# Reading a nanobody interface, side chain by side chain

Our starting design is a 122-residue nanobody, modelled against the strands and neighbouring loops of a DUF2218 domain-containing protein from Alphaproteobacteria. Every structure and outcome here comes from computation, not from measurement.

Target: MSEPVTLLAEARVETPAASRYLAQLCKHWSHKFPETVFSPERGVVPFGEGRSATFEADAEGLTLRVAAPDLARLTRLEAVVAEHLTRFAARENLGGIAWTRLA

Starting nanobody: ELQLVESGGGLVQAGGSLTVSCAASGRGFSILAMAWSRQAPGKERELVAGIFDEGGTLYADTVKGRFTISRDNAKNTLYLQMNSLKPEDTAMYYCAAYAVRRGKRTGYWAYWGQGTQVTVSG

This is the structural model for those sequences.
């Protein structure tokens, strides 16, 4: 039984296209992770084994959260999520995505 | 532990209607979203519909216009109204909740029920 994960990281990206990127991220992962759910403002991707990503979009930007049971897996999730967002947002050129470790 | 119990499944004729429900119980959880998924024999599990705490909804293309998801937040109960049922809708229907323990800063975890069978004949 896996319950709460112990490590969390968050990033905030300013963009007028937050909801579109949220949908692209969630739709992309819904093929491999069919438990993915999303709306224009919220998304959850359960990667399994205590790993997940959560997205919140508002008019000014997109908040990204990743969770994992250890630092190595957390670091990989940060990289994977940032890489995918950067690809989807190529025309906008968002720059680097800065993660803050929360727990 | 957050527990999910589905009910309301059964046998129904093609063209008919059925409502399935899912009761969530457990203390100290904040539920972001609830969903229905289904799995027919020999097929992969697929998302049917989801609903977020703020009311946003998502439907699979195969059920749009026929199924309606709704949620009673006071009772922590999820519903799926299924109309115009087809034999292709025959499946085990599973309830899911995406939740975190209240007061913790963690990622959301998916909790699943045991399923309720819907069989559409004709």
């Amino acid at each position: 039984m896996s319950e709460p994960v112990t490590l969390l990281a968050e990033a905030r990206v300013e963009t007028p296209a937050a909801s579109r990127y949220l949908a692209q991220l969630c739709k992309h992962w819904s093929h491999k992770f069919p438990e993915t759910v999303f709306s224009p403002e919220r998304g959850v991707v359960p990667f399994g084994e205590g790993r997940s990503a959560t997205f919140e979009a508002d008019a000014e930007g997109l908040t990204l959260r990743v969770a994992a049971p250890d630092l190595a897996r957390l670091t990989r999730l940060e990289a994977v999520v940032a890489e995918h967002l950067t690809r989807f947002a190529a025309r906008e050129n968002l720059g680097g995505i800065a993660w803050t470790r929360l727990a | 532990e957050l527990q999910l119990v589905e009910s309301g499944g059964g046998l129904v004729q093609a063209g008919g209607s059925l409502t399935v429900s899912c009761a969530a119980s457990g203390r100290g959880f904040s539920i972001l979203a609830m969903a229905w998924s289904r799995q027919a024999p020999g097929k992969e599990r697929e998302l049917v519909a989801g609903i977020f705490d703020e009311g946003g909804t998502l439907y699979a293309d195969t059920v749009k216009g026929r199924f309606t998801i709704s949620r009673d937040n006071a009772k922590n109960t999820l519903y799926l109204q299924m109309n115009s049922l087809k034999p292709e809708d025959t499946a085990m229907y599973y309830c899911a909740a995406y939740a975190v323990r209240r007061g913790k800063r963690t990622g959301y975890w998916a909790y699943w029920g045991q399923g309720t069978q819907v069989t559409v004949s004709g």

Numbering runs sequentially along each chain, without an antibody scheme. In the nanobody's CDR2 loop, F52 rests on target V37, F38, S39 and R42, while D53 forms a salt bridge with that arginine. CDR1 lays L32 against target R42 and V44, and CDR3 reaches target E3, E35, V37, G50 and T54. The framework adds L47 on target V37 and W112 on target E35.

All substitutions are in the nanobody. Each mutant is built from and compared with the baseline, the best design so far.

## F52Y+W109Q

Q: F52 lies across target V37, F38, S39 and R42, and W109 covers target G50. Does F52Y+W109Q change the predicted hold?

A: Yes, it loses much of its predicted hold, and no reliable pose emerges. Tyrosine's hydroxyl may be hard to bury, but either substitution could be responsible.

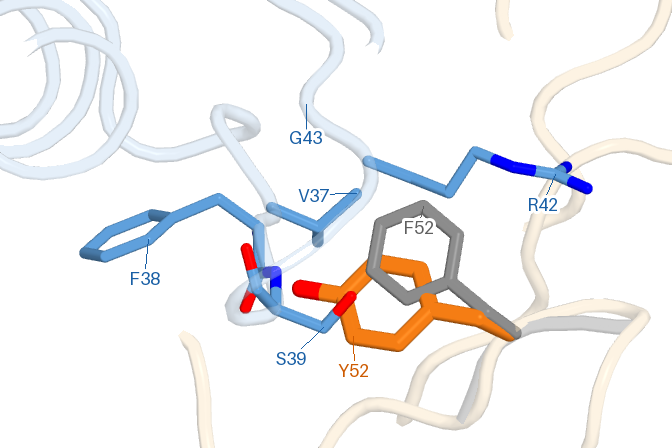
F52Y laid onto the earlier pose, with the old side chain gray, the new one orange and target V37, F38, S39 and R42 blue. Only one of the repeated predictions is pictured each time, with dashes for its possible hydrogen bonds; a bond that most other predictions lack is treated as absent in the text.

## R101N+A110R

Q: R101 forms a salt bridge with target E3, and A110 grazes target E35. Is R101N+A110R predicted to bind more strongly?

A: No, it is predicted to bind more weakly, and its placement is uncertain. Asparagine cannot keep the salt bridge, and arginine may be too bulky at 110.

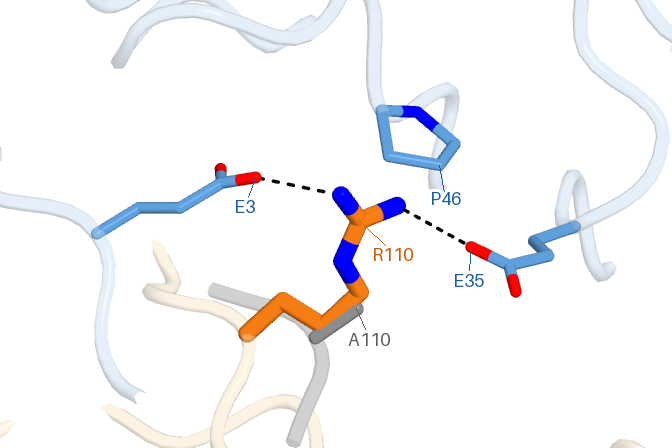
A110R with target E3, E35 and P46.

## F52W+R105F

Q: F52 sits on the patch around target V37, while R105 skims target L8, L102 and A103. Is F52W+R105F bad news for predicted binding?

A: Yes, the prediction is worse. There is no trustworthy pose to inspect, though tryptophan could be too large for phenylalanine's space.

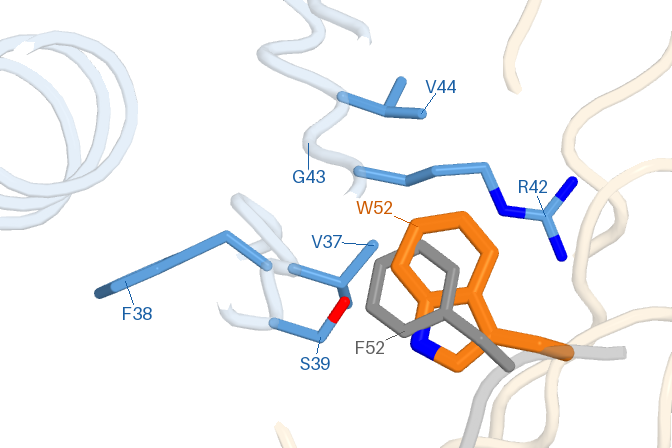
F52W with target V37, F38, S39, R42 and V44.

## Y98I+G107A

Q: Y98 touches target E35 and V37 and hydrogen-bonds to the E35 backbone. G107 only brushes target L8, S52 and A67. Should Y98I+G107A improve, impair or maintain binding?

A: It improves predicted binding and becomes the baseline. I98 nestles against target V37, V44 and P46, and A107 meets target G50 and R51. Elsewhere, A33 replaces L47 on target V37, while Y108 gains contact with target V44 and a backbone hydrogen bond to target S52. Better nonpolar packing plausibly outweighs the lost hydrogen bond, though neither substitution can take sole credit.

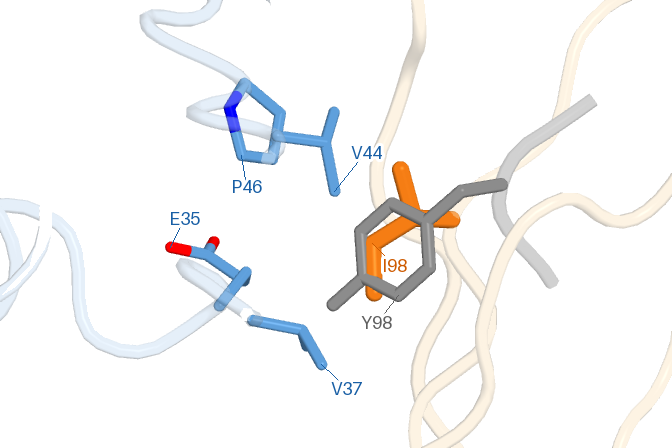
Y98I with target E35, V37, V44 and P46.

## R105N+A110L

Q: R105 now leans on target L8 and hydrogen-bonds to the backbone of target A103. A110 sits against target E35 and P46. Is R105N+A110L expected to enhance or reduce affinity?

A: It is expected to reduce it sharply, with no dependable pose. Both larger residues tried at 110 accompany losses, which suggests limited room.

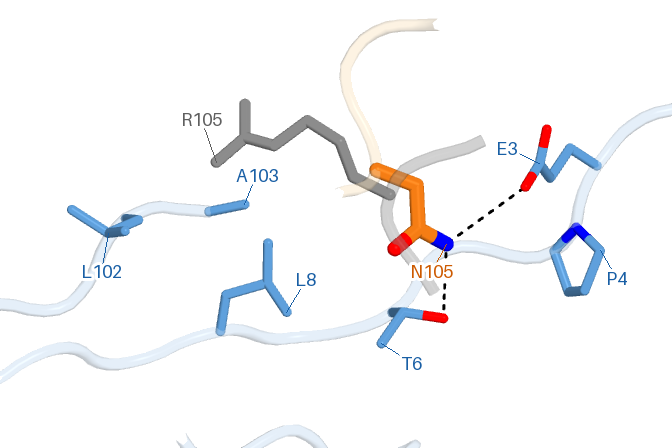
R105N with target T6, L8, L102 and A103.

## G50A+E54K

Q: The nanobody's G50 lightly touches target V37, and E54 now forms a salt bridge with target R42. Does G50A+E54K hold on any differently?

A: Yes, its predicted hold is far weaker, and its position is unresolved. Lysine may repel target R42, although crowding from the new methyl group is also possible.

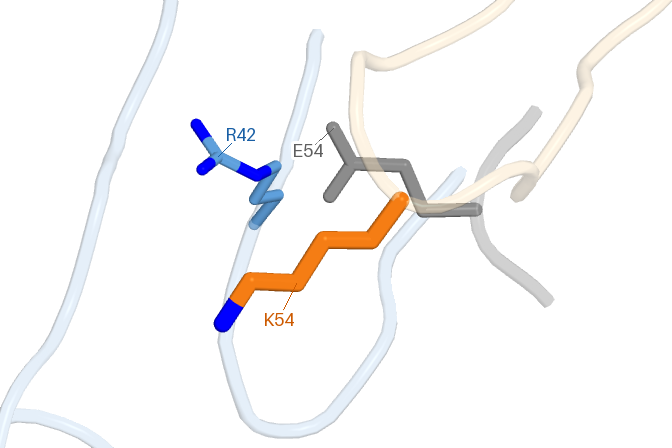
E54K with target R42.

## L32I+I98P

Q: L32 contacts target V44, and I98 covers target V37, V44 and P46. Is stronger binding predicted for L32I+I98P?

A: No, much weaker binding is predicted, without a convincing pose. Proline restricts the backbone and removes its amide hydrogen, so it might distort the base of CDR3. The altered branching at 32 could contribute too.

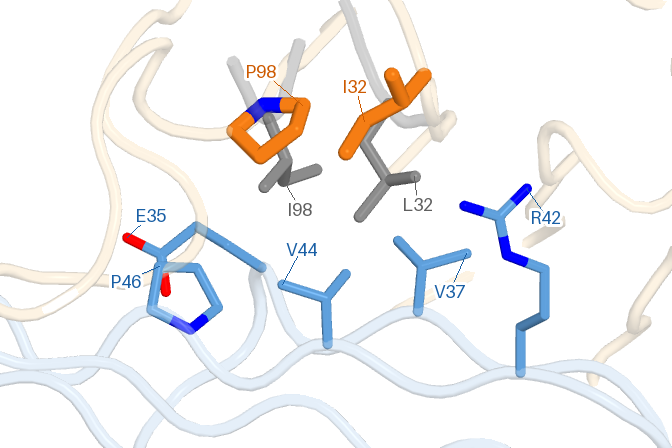
I98P and L32I laid onto the earlier pose, with target V37, R42, V44 and P46.

## L58M+T106R

Q: L58 rests against target F38, and T106 just reaches target T6. Does L58M+T106R spell bad news for binding?

A: No, the prediction is neither good nor bad, so the baseline stays. M58 keeps the contact with target F38, and R106 adds a salt bridge to target E3. That pairing may only just repay the cost of shedding water and ordering a flexible side chain.

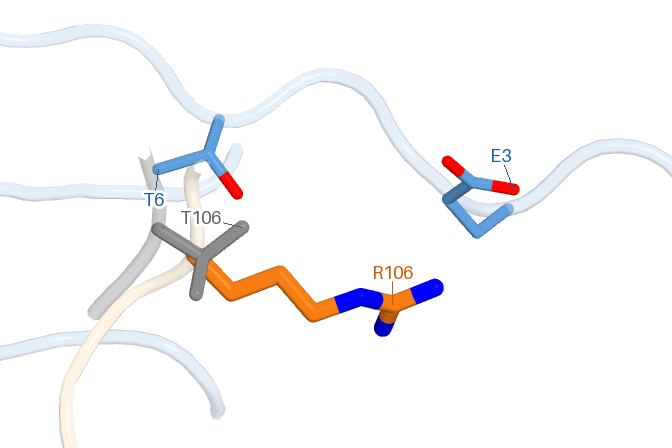
T106R with target E3 and T6.

## L58Y+W109Q

Q: L58 touches target F38, while W109 lies over target E49 and G50. Is L58Y+W109Q likely to improve, impair or maintain binding?

A: It is predicted to improve binding, and both substitutions carry forward. Y58 stays on target F38, while Q109 merely grazes target P46. Tyrosine may suit its aromatic neighbour, and the tryptophan looks dispensable. That casts suspicion on F52Y in the first mutant, although the baseline differs.

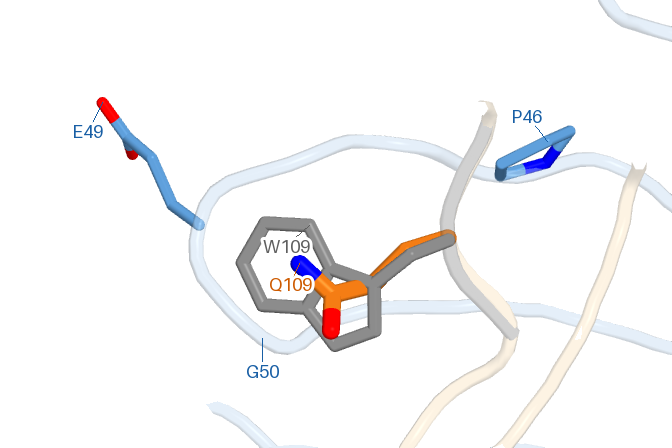
W109Q with target P46, E49 and G50.

## F52I+K104I

Q: F52 now spans target V37, F38, S39, R42, G43 and V44, whereas K104 has no consistent partner. If we swap in F52I+K104I, does the hold change?

A: Yes, the modelled hold drops steeply, and no clear pose remains. A branched isoleucine probably cannot cover the same surface as a flat ring, though K104I may share the blame.

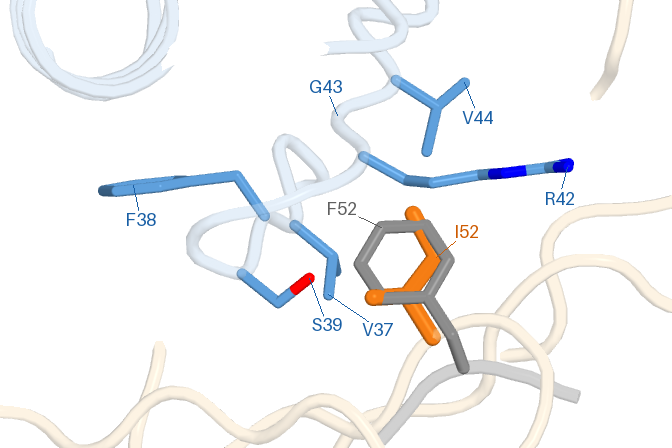
F52I with target V37, F38, S39, R42, G43 and V44.

## Y58Q+R105N

Q: Y58 leans on target F38. R105 contacts target L8 and makes backbone-mediated hydrogen bonds with target T6 and A103. Is Y58Q+R105N predicted to bind more strongly?

A: Yes, it is predicted to bind more strongly and becomes the baseline. Q58 still touches target F38 and adds a hydrogen bond to its backbone, a plausible source of the gain. N105 keeps only the contact with target L8. Since R105N is acceptable here, A110L is the likelier culprit in their earlier pairing.

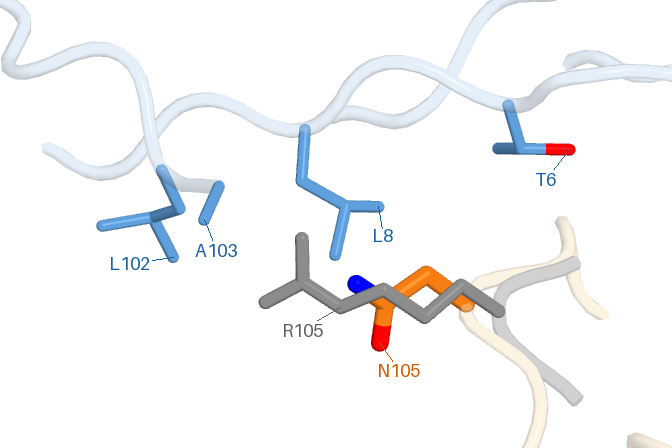
R105N with target T6, L8, L102 and A103.

## K104R+A107G

Q: In this baseline, K104 forms a salt bridge with target E3, and A107 fits against target G50 and R51. Is K104R+A107G bad news?

A: Yes, very bad news for predicted binding. R104 preserves the salt bridge, but G107 makes only glancing contacts with target T6, G50, S52 and A67. Losing alanine's methyl group may both cost packing and loosen the loop.

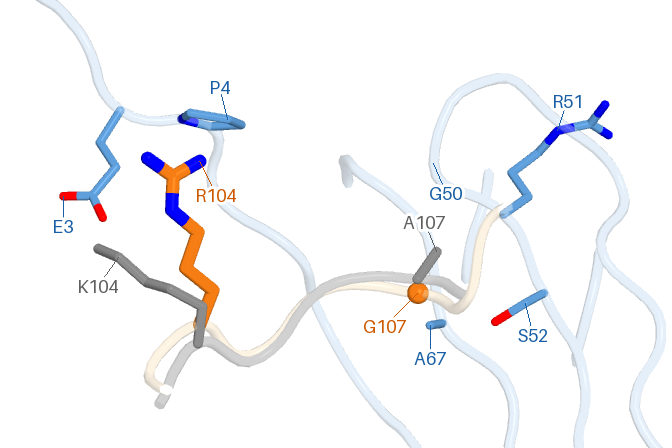
A107G and K104R with target E3, G50, R51 and S52.

## L32D+R101S

Q: L32 sits on target V44, and R101 no longer has a lasting contact. Would L32D+R101S improve, impair or maintain binding?

A: It greatly impairs predicted binding. D32 trades contact with target V44 for a salt bridge to target R42, while S101 stays unengaged. Another acid is probably poor compensation for nonpolar packing, since D53 and E54 already serve that arginine.

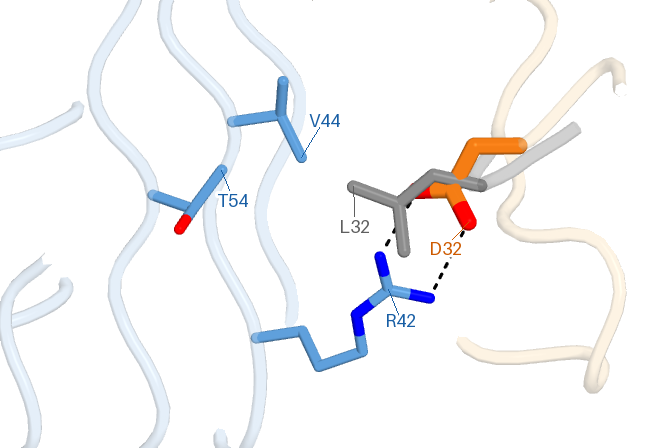
L32D with target R42, V44 and T54.

## G56L+T106N

Q: G56 brushes target S39, and T106 brushes target T6. Is G56L+T106N expected to be affinity-enhancing or affinity-reducing?

A: It is expected to be strongly reducing. L56 presses on target S39, N106 skims target L8, R45 gains a salt bridge to target E35, and A110 meets target P46. However, F52 loses target G43 and V44, and A107 loses target G50. Added bulk at 56 may tip the nanobody away from its better contacts.

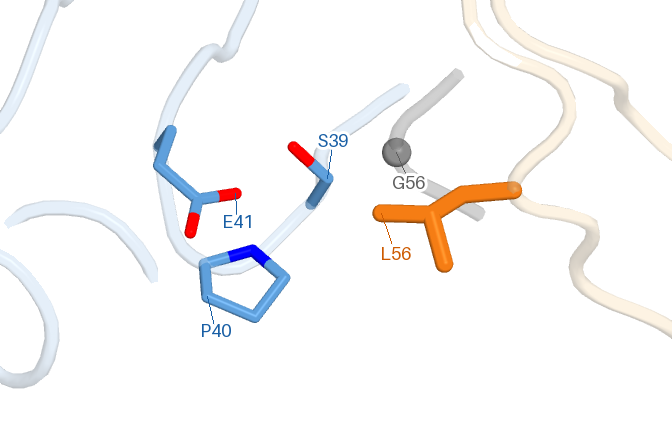
G56L with target S39, P40 and E41.

## L32R+E54Y

Q: L32 touches target V44, while E54 pairs with target R42 close to the like-charged target E41. Does L32R+E54Y alter the nanobody's grip?

A: Yes, the computed grip is far looser. Y54 hydrogen-bonds to target S39 and E41 and lies against target R42, but the salt bridge is gone, and R32 brings a positive charge near that same arginine. The poorer charge match seems to outweigh the new hydrogen bonds.

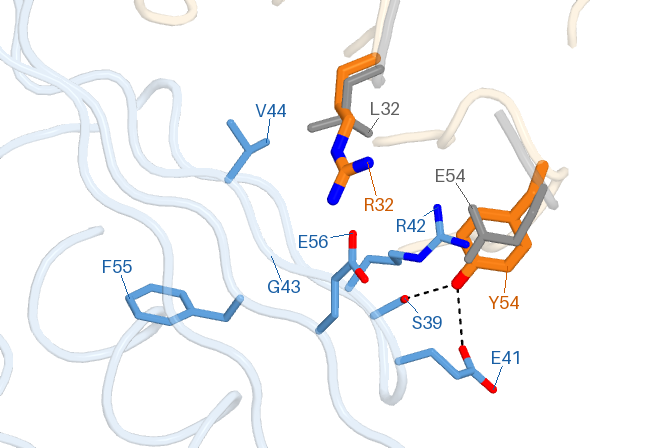
E54Y and L32R with target S39, E41, R42 and V44.

## E54D+Y108E

Q: E54 bridges to target R42. Y108 covers target V44 and T54 and makes a backbone hydrogen bond to target S52. Is E54D+Y108E predicted to bind more tightly?

A: No, it is predicted to bind far more weakly. D54 keeps the salt bridge, and E108 retains tyrosine's contacts while adding a hydrogen bond to target S52. The contacts do not explain the loss, though placing a charge against a valine could be costly.

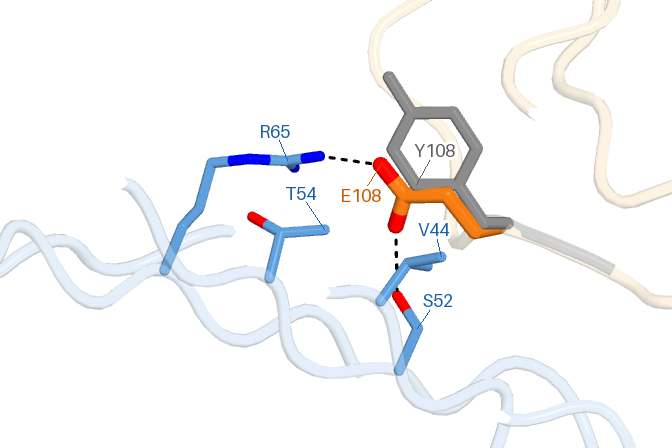
Y108E with target V44, S52, T54 and R65.

## D53K+E54D

Q: D53 and E54 both form salt bridges with target R42. Is D53K+E54D bad news for binding?

A: Yes, predicted binding is much worse. Neither K53 nor D54 keeps a stable contact. Aspartate at 54 reaches the arginine in the previous mutant, so the charge reversal at 53 is the likelier reason both bridges vanish.

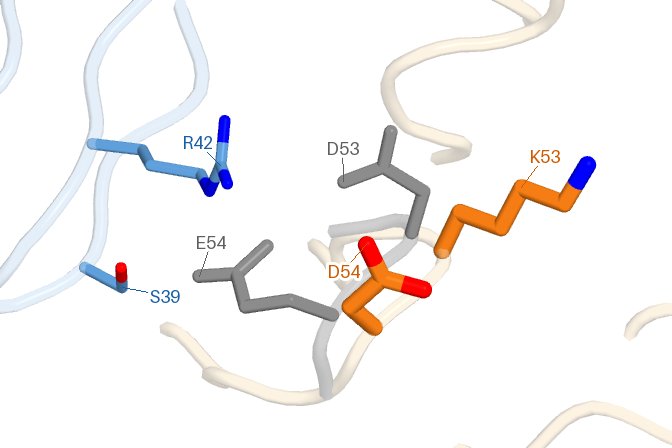
E54D and D53K with target S39 and R42.

## D53G+T106V

Q: D53 pairs with target R42, and T106 has only a light contact with target T6. What is the estimate for D53G+T106V: improved, impaired or maintained binding?

A: Predicted binding is severely impaired. V106 settles against target T6, but G53 has no lasting partner. The missing salt bridge, perhaps with a floppier CDR2, is the simplest explanation.

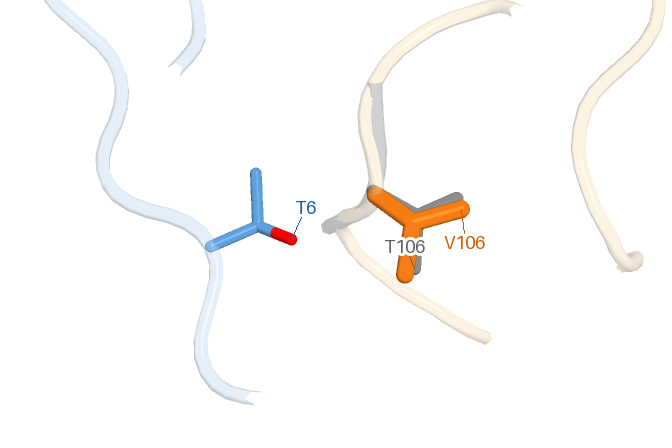
T106V with target T6.

## F52R+I98N

Q: F52 covers target V37 to S39 and R42 to V44, and I98 rests on target V37, V44 and P46. Does F52R+I98N improve, impair or maintain predicted binding?

A: It impairs predicted binding heavily, leaving no credible pose. Two polar side chains probably make a poor match for the valines that these positions share.

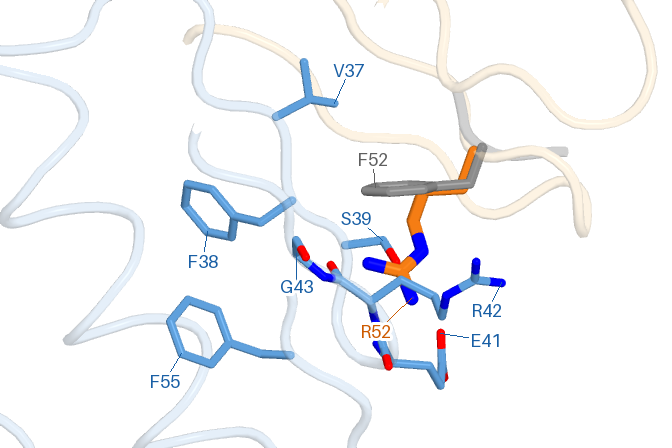
F52R laid onto the earlier pose, with target V37, F38, S39 and R42.

## The resulting design

The best design carries L58Q+Y98I+R105N+G107A+W109Q relative to the start. Its predicted binding is far better, and its interface is modelled with confidence.

Final nanobody: ELQLVESGGGLVQAGGSLTVSCAASGRGFSILAMAWSRQAPGKERELVAGIFDEGGTQYADTVKGRFTISRDNAKNTLYLQMNSLKPEDTAMYYCAAIAVRRGKNTAYQAYWGQGTQVTVSG

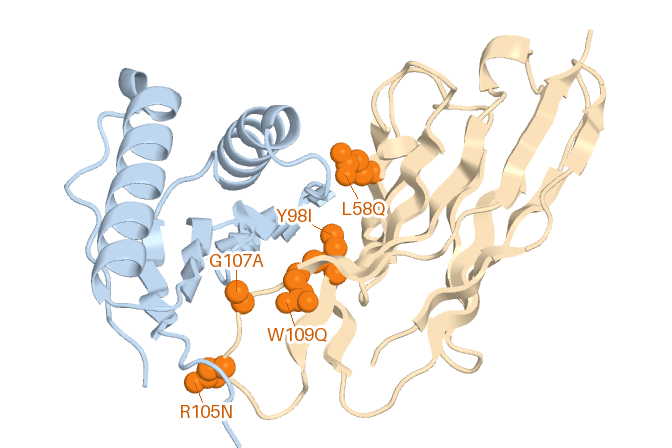
The whole final complex, with the target pale blue, the nanobody pale orange and side chains that differ from the start as orange spheres.

## What this target wants

Substitutions always come in pairs here, so preferences at single positions are inferences. The predictions favor a nonpolar core over target V37, V44 and P46, built from the nanobody's F52 and I98 with L32, A33 and Y108 alongside. They also favor acids at 53 and 54, facing target R42.

Around that core, the favored design has glutamine at 58 to reach the backbone of target F38, alanine at 107 against target G50 and R51, and a positive charge at 104 near target E3. Its A110 and W112 meet target E35, and large side chains seem unnecessary at 105 and 109.

The predictions argue against replacing the nanobody's F52, even with another aromatic, and against charges at 32 or 108, proline or asparagine at 98, glycine at 107, and bulk at 56 or 110. They also disfavor positive charge near target R42, and new polar contacts that come at the expense of the nonpolar core.